# Substitutions in an antibody Fv against a bacterial OsmC family peroxiredoxin

Target, an OsmC family peroxiredoxin: MKVKVKQKEDFHFIGVGPAGREVPIDAADYVGGKGRGIRPPELLFHSVAGCVGIHLYEALHKEGKHVEDIEIETDAERITDRYPKVFTKIYLFVKVKGDVSEEEVKNALDKVIYNPGTCSIAYMVNQVAPIEYKVEIL

Starting Fv, with heavy (HC) and light (LC) chains each numbered sequentially: VH: QVQLQESGPGLVKPSQTLSLTCSFSGFSLSSRMSKNGWIRQPSGKGLEWLAHINFFDRKWYNPSLKSRLTISKDTSKNQVSLKITSVTAADTAVYFCAHHEVTGGITEYWGQGTLVTVSS VL: DIQMTQSTSSLSASVGDRVTITCRASQSVEFEFNWYQQKPGKAVKLLIYYAKKLASGVPSRFSGSGSGTDYTLTISSLQQEDFATYFCQQDYSYPLTFGQGTKLEIK

The predicted pose of the binder on its target:
Amino acid sequence: MKVKVKQKEDFHFIGVGPAGREVPIDAADYVGGKGRGIRPPELLFHSVAGCVGIHLYEALHKEGKHVEDIEIETDAERITDRYPKVFTKIYLFVKVKGDVSEEEVKNALDKVIYNPGTCSIAYMVNQVAPIEYKVEIL
Amino acid sequence: QVQLQESGPGLVKPSQTLSLTCSFSGFSLSSRMSKNGWIRQPSGKGLEWLAHINFFDRKWYNPSLKSRLTISKDTSKNQVSLKITSVTAADTAVYFCAHHEVTGGITEYWGQGTLVTVSS
Amino acid sequence: DIQMTQSTSSLSASVGDRVTITCRASQSVEFEFNWYQQKPGKAVKLLIYYAKKLASGVPSRFSGSGSGTDYTLTISSLQQEDFATYFCQQDYSYPLTFGQGTKLEIK
């Protein structure tokens, strides 16, 4: 899969994927960004949560479960005493509405996230920043 | 609106354990990611951060008091608690709880504080 | 531990004045820097986070500036309700630490 990320001006970059969809990227305001796009760490978390959400939906649907809604909140820990400030832990709070139990969702998430899981992005991230999750049924 | 209320013993004897509870209203500790913690202020002095606990029960403690501090969360009671063991007069202070959320920006709420006096 | 130093412990000013309160960190905190307001008998209120971002519900007469080790809180036109003690705080590294406070007294 190929993407192109091109500088538009200063810290403002535009990413383009194979389908022509654009992703605006900008630095944090305290380093000179101007809010013209998503910060790179946010893109990482969107990618992790989105991948987990898609695979969770697929896993539950494949088992015949009806899912109305999935919402995932993220948080993370990163080092602060040296550069680069790598993430060391990623937290997911997964909320599901549908004909599912908490245990069914947890079983599906374990198959999505761990050993080695179905989500390639989670697998990659787990090598550096282990993912931990909690579930709530809505 | 989110509201926080500290409760504590008022008076504690030296060498005993100080126990504090923060009760939350206007939201549930189990429904949103947050950090919750404790800060204290001795009379006429500055603020000292003590501890906080996140949604996943990860805990952080001020190293100067680490061995004496225990923070915990009870989501069924919607409460966060702090214990300080082996108290001395130096632990006399107003104790605040605080609630911190990050969703599109930072939202932070503090309680009004509760005075704890360590005296024989 | 990162020490936070507010060089002025007490400051007197009149309603309408421009007021500046400074804070120095013992090492760079990379904008991981907050300002708080404490009024007698009230809960502490977050005013400024990330050195310059205004917290929700805070009047626009408050602003933050600075970088690295040196940070400033400014009140552009002091109001009667701004009588309070102001604390700086870093959340760059643990333990989280506060300045000793600057008490703002209105003449």

All structures and binding effects described here come from computational prediction, not laboratory measurement.

## Design 1

HC Phe55 rests against target Phe93 and Lys134, and HC Phe56 against target Tyr91 and Glu132 through Lys134. Is a variant with HC Phe55→Tyr and Phe56→Leu predicted to bind worse than the starting design?

Result: Yes, far worse. The model cannot place it confidently, and either substitution could have spoiled the packing.

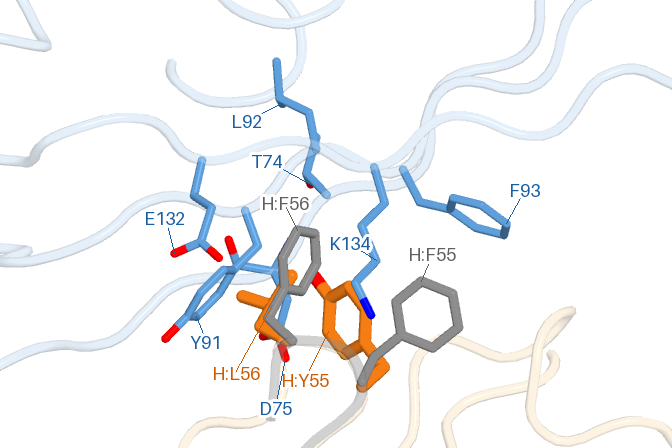
HC Phe55→Tyr and Phe56→Leu overlaid on the starting pose near target Tyr91, Phe93 and Lys134, with old side chains gray, new ones orange and target residues blue. Throughout, dashed lines are the polar contacts of just the one model drawn; the discussion ignores those that don't recur across predictions.

## Design 2

HC Phe56 lies against target Tyr91, while LC Tyr92 touches target Thr80 and Lys85 and hydrogen-bonds to the Thr80 backbone. Do HC Phe56→Tyr and LC Tyr92→His improve or worsen modelled binding?

Result: They greatly worsen predicted binding, leaving no reliable pose. The added hydroxyl may fit poorly, or histidine may not reach tyrosine's partners.

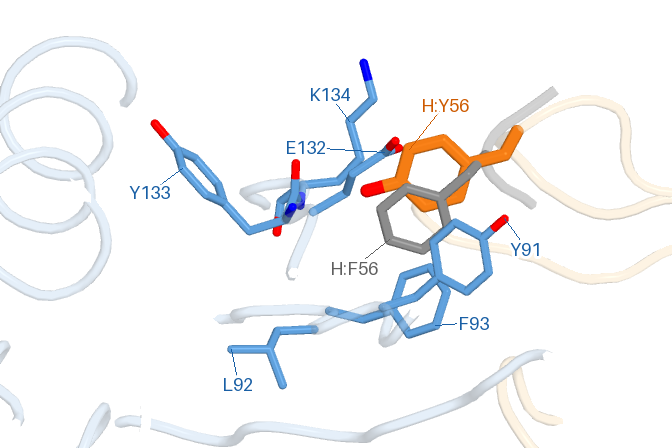
HC Phe56→Tyr beside target Tyr91, Glu132, Tyr133 and Lys134.

## Design 3

HC Met33 lies across two target strands, at Glu73 through Asp75 and Tyr91 through Phe93, and HC Trp60 grazes target Glu77. Would HC Met33→Tyr with Trp60→Lys raise or lower the predicted affinity?

Result: The pair lowers it steeply. No dependable complex emerges, possibly because a rigid ring cannot settle where flexible methionine does, though losing tryptophan may also matter.

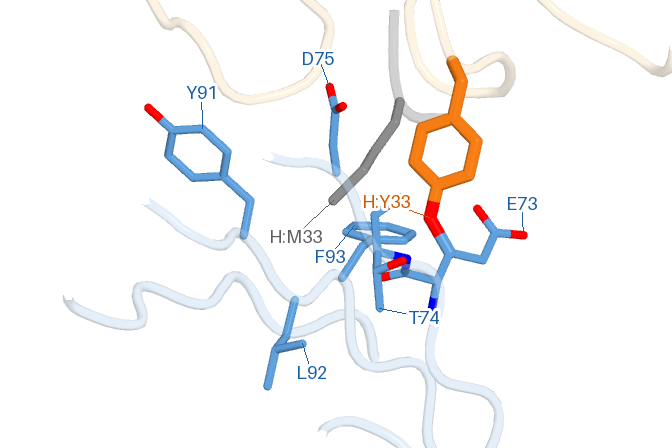
HC Met33→Tyr among target Glu73, Asp75, Tyr91 and Phe93.

## Design 4

HC Arg32 only brushes target Glu73 and Phe93, whereas HC Phe56 sits against target Tyr91 and Tyr133. How does a variant with HC Arg32→Phe and Phe56→Trp compare with the starting design?

Result: Its predicted affinity falls far short, and its placement is uncertain. Tryptophan may be too bulky, or arginine's charge may be useful near the target's acidic residues.

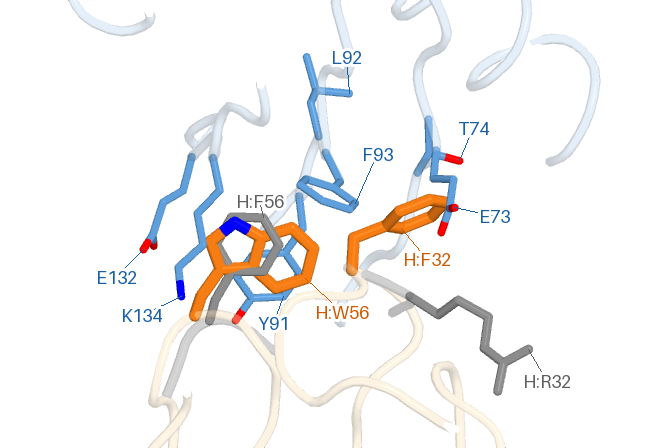
HC Arg32→Phe and Phe56→Trp overlaid on the starting pose near target Glu73, Tyr91 and Phe93.

## Design 5

HC Asn54 lightly touches target Tyr91, and LC Phe31 leans on target Tyr30. Is a variant with HC Asn54→Trp and LC Phe31→Val expected to bind worse than the starting design?

Result: Yes, it is modelled as far worse, without a trustworthy pose. Tryptophan might crowd the neighboring HC phenylalanines, but its effect cannot be separated from valine's.

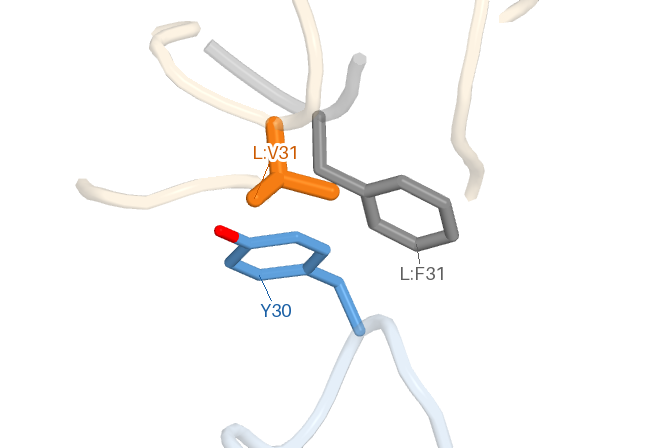
LC Phe31→Val beside target Tyr30.

## Design 6

HC Phe55 contacts target Phe93 and Lys134, with a backbone hydrogen bond to the latter, and LC Phe31 contacts target Tyr30. Do HC Phe55→Leu and LC Phe31→Asp improve or worsen computed binding?

Result: They improve predicted binding, and this design becomes the current lead. Leucine keeps both packing partners but loses the hydrogen bond. LC Glu30 and Ser93 gain hydrogen bonds to target Tyr30 and Thr80, respectively, and HC Lys73 is no longer near the like-charged target Lys134. These gains may outweigh placing LC Asp31 near target Asp29 and losing HC Met33's contact with target Leu92.

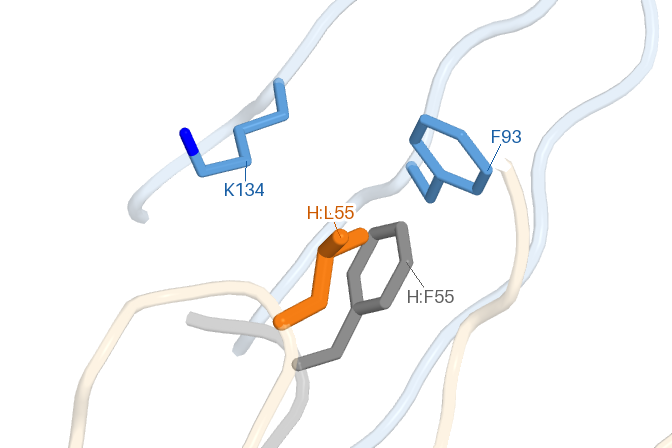
HC Phe55→Leu beside target Phe93 and Lys134.

## Design 7

HC Met33 and Leu55 both touch target Phe93, among other strand residues. Would HC Met33→Tyr with Leu55→Gln give a stronger or weaker predicted binder than the current lead?

Result: Far weaker in the prediction, which yields no convincing pose. Tyrosine may again be too bulky, and polar glutamine may be a poor partner for the target's ring.

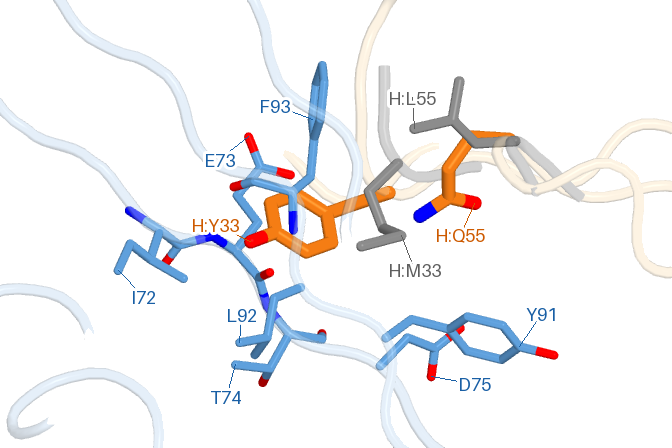
HC Met33→Tyr and Leu55→Gln overlaid on the lead's pose near target Glu73, Tyr91 and Phe93.

## Design 8

HC Ser31 skims target Phe93, Lys95 and Glu136, while HC Leu55 meets target Phe93 and Lys134. How does HC Ser31→Leu with Leu55→Arg compare with the current lead?

Result: Computed binding falls far short, and the geometry is unresolved. Arginine could repel target Lys134, and leucine could crowd the space serine occupies.

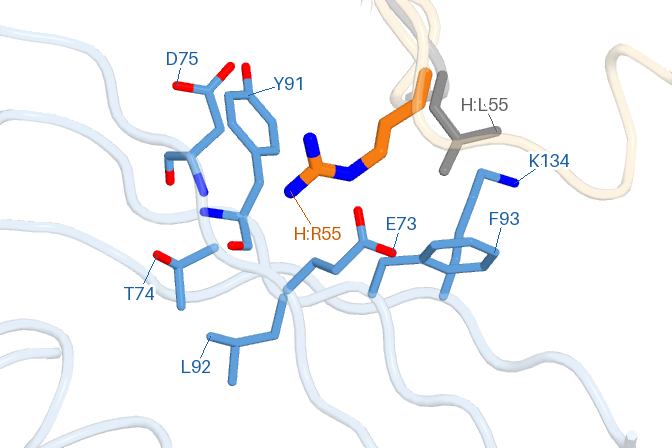
HC Leu55→Arg overlaid on the lead's pose near target Phe93 and Lys134.

## Design 9

LC Glu30 hydrogen-bonds to target Tyr30 and Tyr83 and forms a salt bridge with target Lys85, while LC Tyr92 rests on target Thr80. Is a variant with LC Glu30→Val and Tyr92→Ile worse than the current lead?

Result: Yes, it is predicted to bind worse. Valine retains only packing against target Tyr30, isoleucine makes no lasting contact, and LC Ser93 loses its hydrogen bond. The missing polar interactions probably account for the decline.

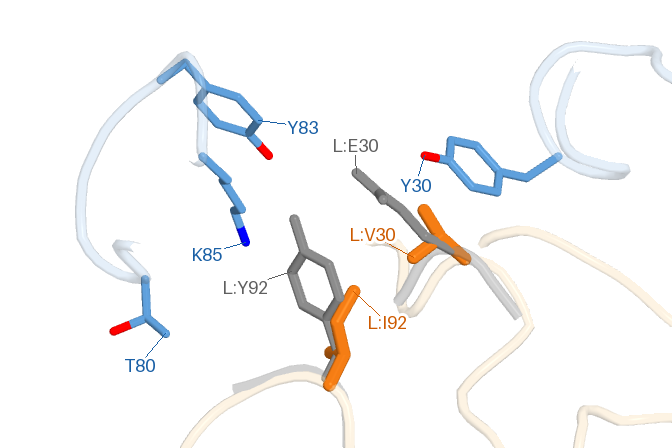
LC Glu30→Val and Tyr92→Ile with target Tyr30, Thr80, Tyr83 and Lys85.

## Design 10

HC Phe56 spans target Tyr91 and Glu132 through Lys134, and LC Glu30 pairs with target Lys85. Do HC Phe56→Leu and LC Glu30→Ile improve or worsen the expected affinity?

Result: They sharply worsen modelled binding, and no pose is credible. Removing both a flat ring and a salt-bridging charge plausibly undermines two separate patches.

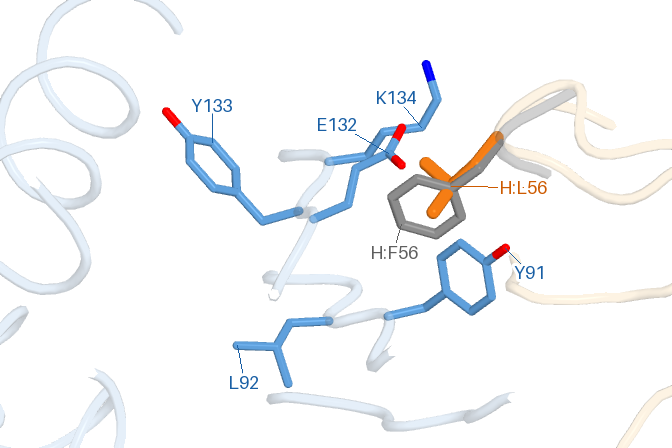
HC Phe56→Leu overlaid on the lead's pose near target Tyr91, Tyr133 and Lys134.

## Design 11

HC Leu55 touches target Phe93 and Lys134, and LC Asp31 sits near the like-charged target Asp29. With HC Leu55→Tyr and LC Asp31→Phe, would the Fv be expected to hold the target more or less tightly?

Result: Far less tightly, according to the model, which cannot position it reliably. This variant differs from the starting design only by a hydroxyl at HC position 55, suggesting that tyrosine fits poorly there.

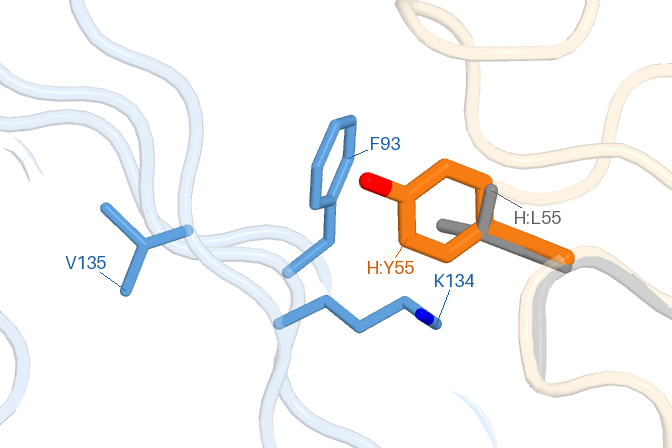
HC Leu55→Tyr overlaid on the lead's pose near target Phe93, Lys134 and Val135.

## Design 12

HC Phe56 covers target Tyr91 and the strand around Tyr133, while LC Asp31 neighbors target Asp29. How does HC Phe56→Val with LC Asp31→Thr compare with the current lead?

Result: Its expected affinity is far lower, with no clear binding arrangement. Valine is probably too short to replace the ring, although threonine may contribute.

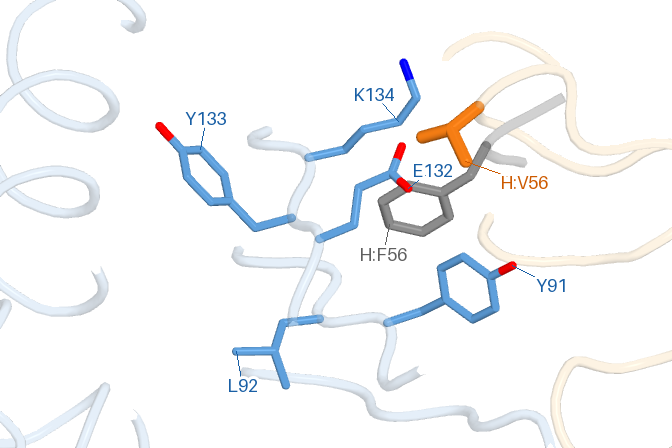
HC Phe56→Val overlaid on the lead's pose near target Tyr91, Glu132 and Tyr133.

## Design 13

HC His100 and Val102, in CDR-H3, make no consistent target contact. Is a variant with HC His100→Lys and Val102→Lys modelled as a worse binder than the current lead?

Result: No, it is predicted to be better and becomes the current lead. Neither lysine steadily touches the target, though HC Ser31 gains a hydrogen bond to target Glu136. Added positive charge might suit the acidic target strands, but direct contacts from the lysines do not explain the gain.

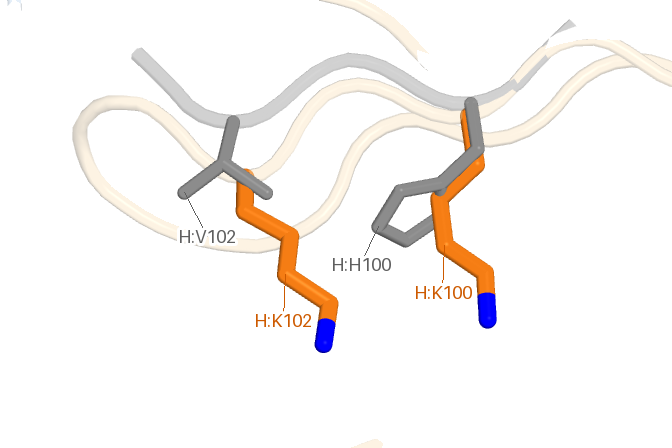
HC His100→Lys and Val102→Lys, with no target residue close enough to draw.

## Design 14

HC Leu55 lies against target Phe93 and Lys134, and HC Thr103 just reaches target Glu73. Do HC Leu55→Phe and Thr103→Ile improve or worsen modelled binding?

Result: They worsen predicted binding, even though phenylalanine regains its backbone hydrogen bond and isoleucine packs against target Glu73. HC Lys73 approaches target Lys134, LC Asp31 approaches target Asp29, and HC Ser31 loses its bond to target Glu136. These repulsions and the lost bond may outweigh the added contacts.

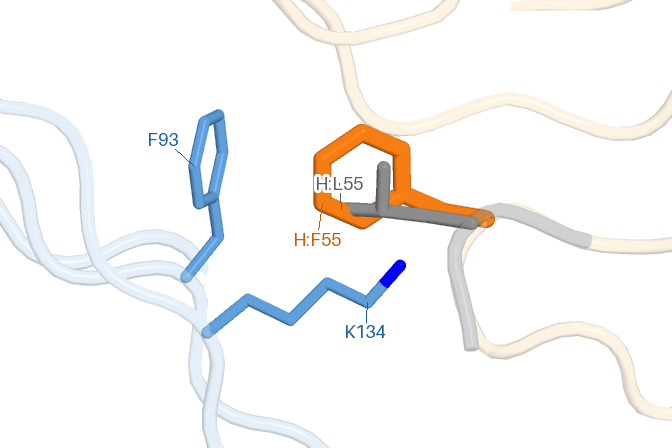
HC Leu55→Phe beside target Phe93 and Lys134.

## Design 15

HC Asn54 grazes target Tyr91, and HC Arg58 forms a salt bridge with target Glu77. Would HC Asn54→Leu with Arg58→Glu strengthen or weaken computed binding?

Result: The pair weakens it greatly, and the model settles on no pose. Charge reversal likely turns attraction to target Glu77 into repulsion, while leucine's share is unknown.

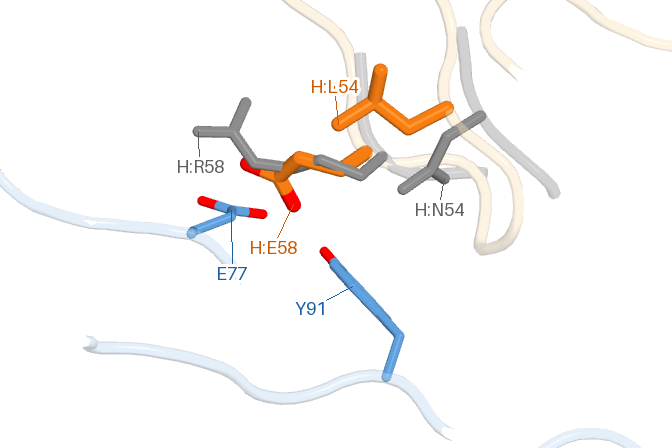
HC Asn54→Leu and Arg58→Glu overlaid on the lead's pose near target Glu77 and Tyr91.

## Design 16

HC Ser31 hydrogen-bonds to target Glu136, and HC Arg58 pairs with target Glu77. How does HC Ser31→Glu with Arg58→Ser compare with the current lead?

Result: It falls far short in predicted affinity. HC Glu31 presses against target Glu136, and LC Asp31 nears target Asp29. HC Ser58 hydrogen-bonds to target Tyr91, apparently too little compensation for these like-charge pairs and the lost salt bridge.

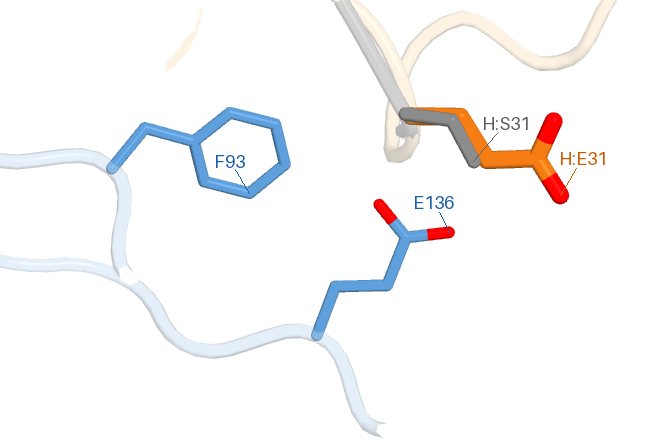
HC Ser31→Glu beside target Phe93 and Glu136.

## What the predictions favor

Design 13 is the best overall, carrying HC Phe55→Leu, His100→Lys and Val102→Lys with LC Phe31→Asp. It is predicted to bind far better than the starting design, with moderate confidence in its interface.

Its sequence: VH: QVQLQESGPGLVKPSQTLSLTCSFSGFSLSSRMSKNGWIRQPSGKGLEWLAHINLFDRKWYNPSLKSRLTISKDTSKNQVSLKITSVTAADTAVYFCAHKEKTGGITEYWGQGTLVTVSS VL: DIQMTQSTSSLSASVGDRVTITCRASQSVEDEFNWYQQKPGKAVKLLIYYAKKLASGVPSRFSGSGSGTDYTLTISSLQQEDFATYFCQQDYSYPLTFGQGTKLEIK

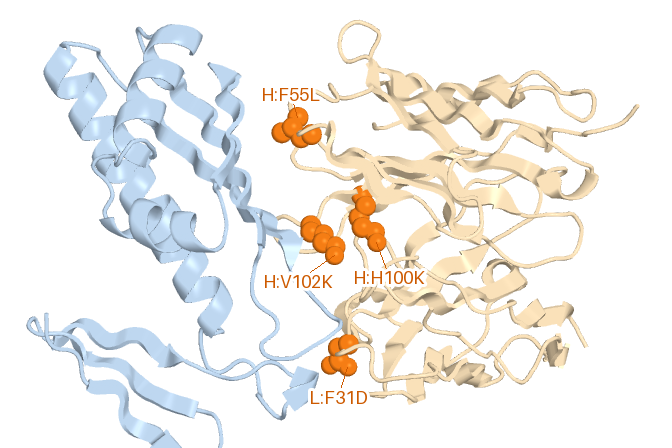
The final complex, with the target pale blue, the binder pale orange and side chains that differ from the start as orange spheres.

Because substitutions come in pairs, preferences at single positions are inferences. Against the target's strands, the predictions favor closely fitted hydrophobic side chains: flexible HC Met33 across target Glu73 through Asp75, Tyr91 and Phe93; HC Leu55 on target Phe93 and Lys134; and aromatic HC Phe56 on target Tyr91 and Glu132 through Lys134.

Around that core they favor complementary polar groups: HC Arg58 with target Glu77, small HC Ser31 with target Glu136, LC Glu30 with target Lys85 and Tyr30, and LC Tyr92 and Ser93 with target Thr80. In the final model, LC Asp31 also hydrogen-bonds to the backbone of target Tyr30. The CDR-H3 lysine pair appears helpful without steady contact.

The predictions argue against resizing HC Phe56, placing tyrosine at HC position 33, putting polar or charged groups at HC position 55, removing either salt bridge, or facing target Glu77 and Glu136 with acidic side chains.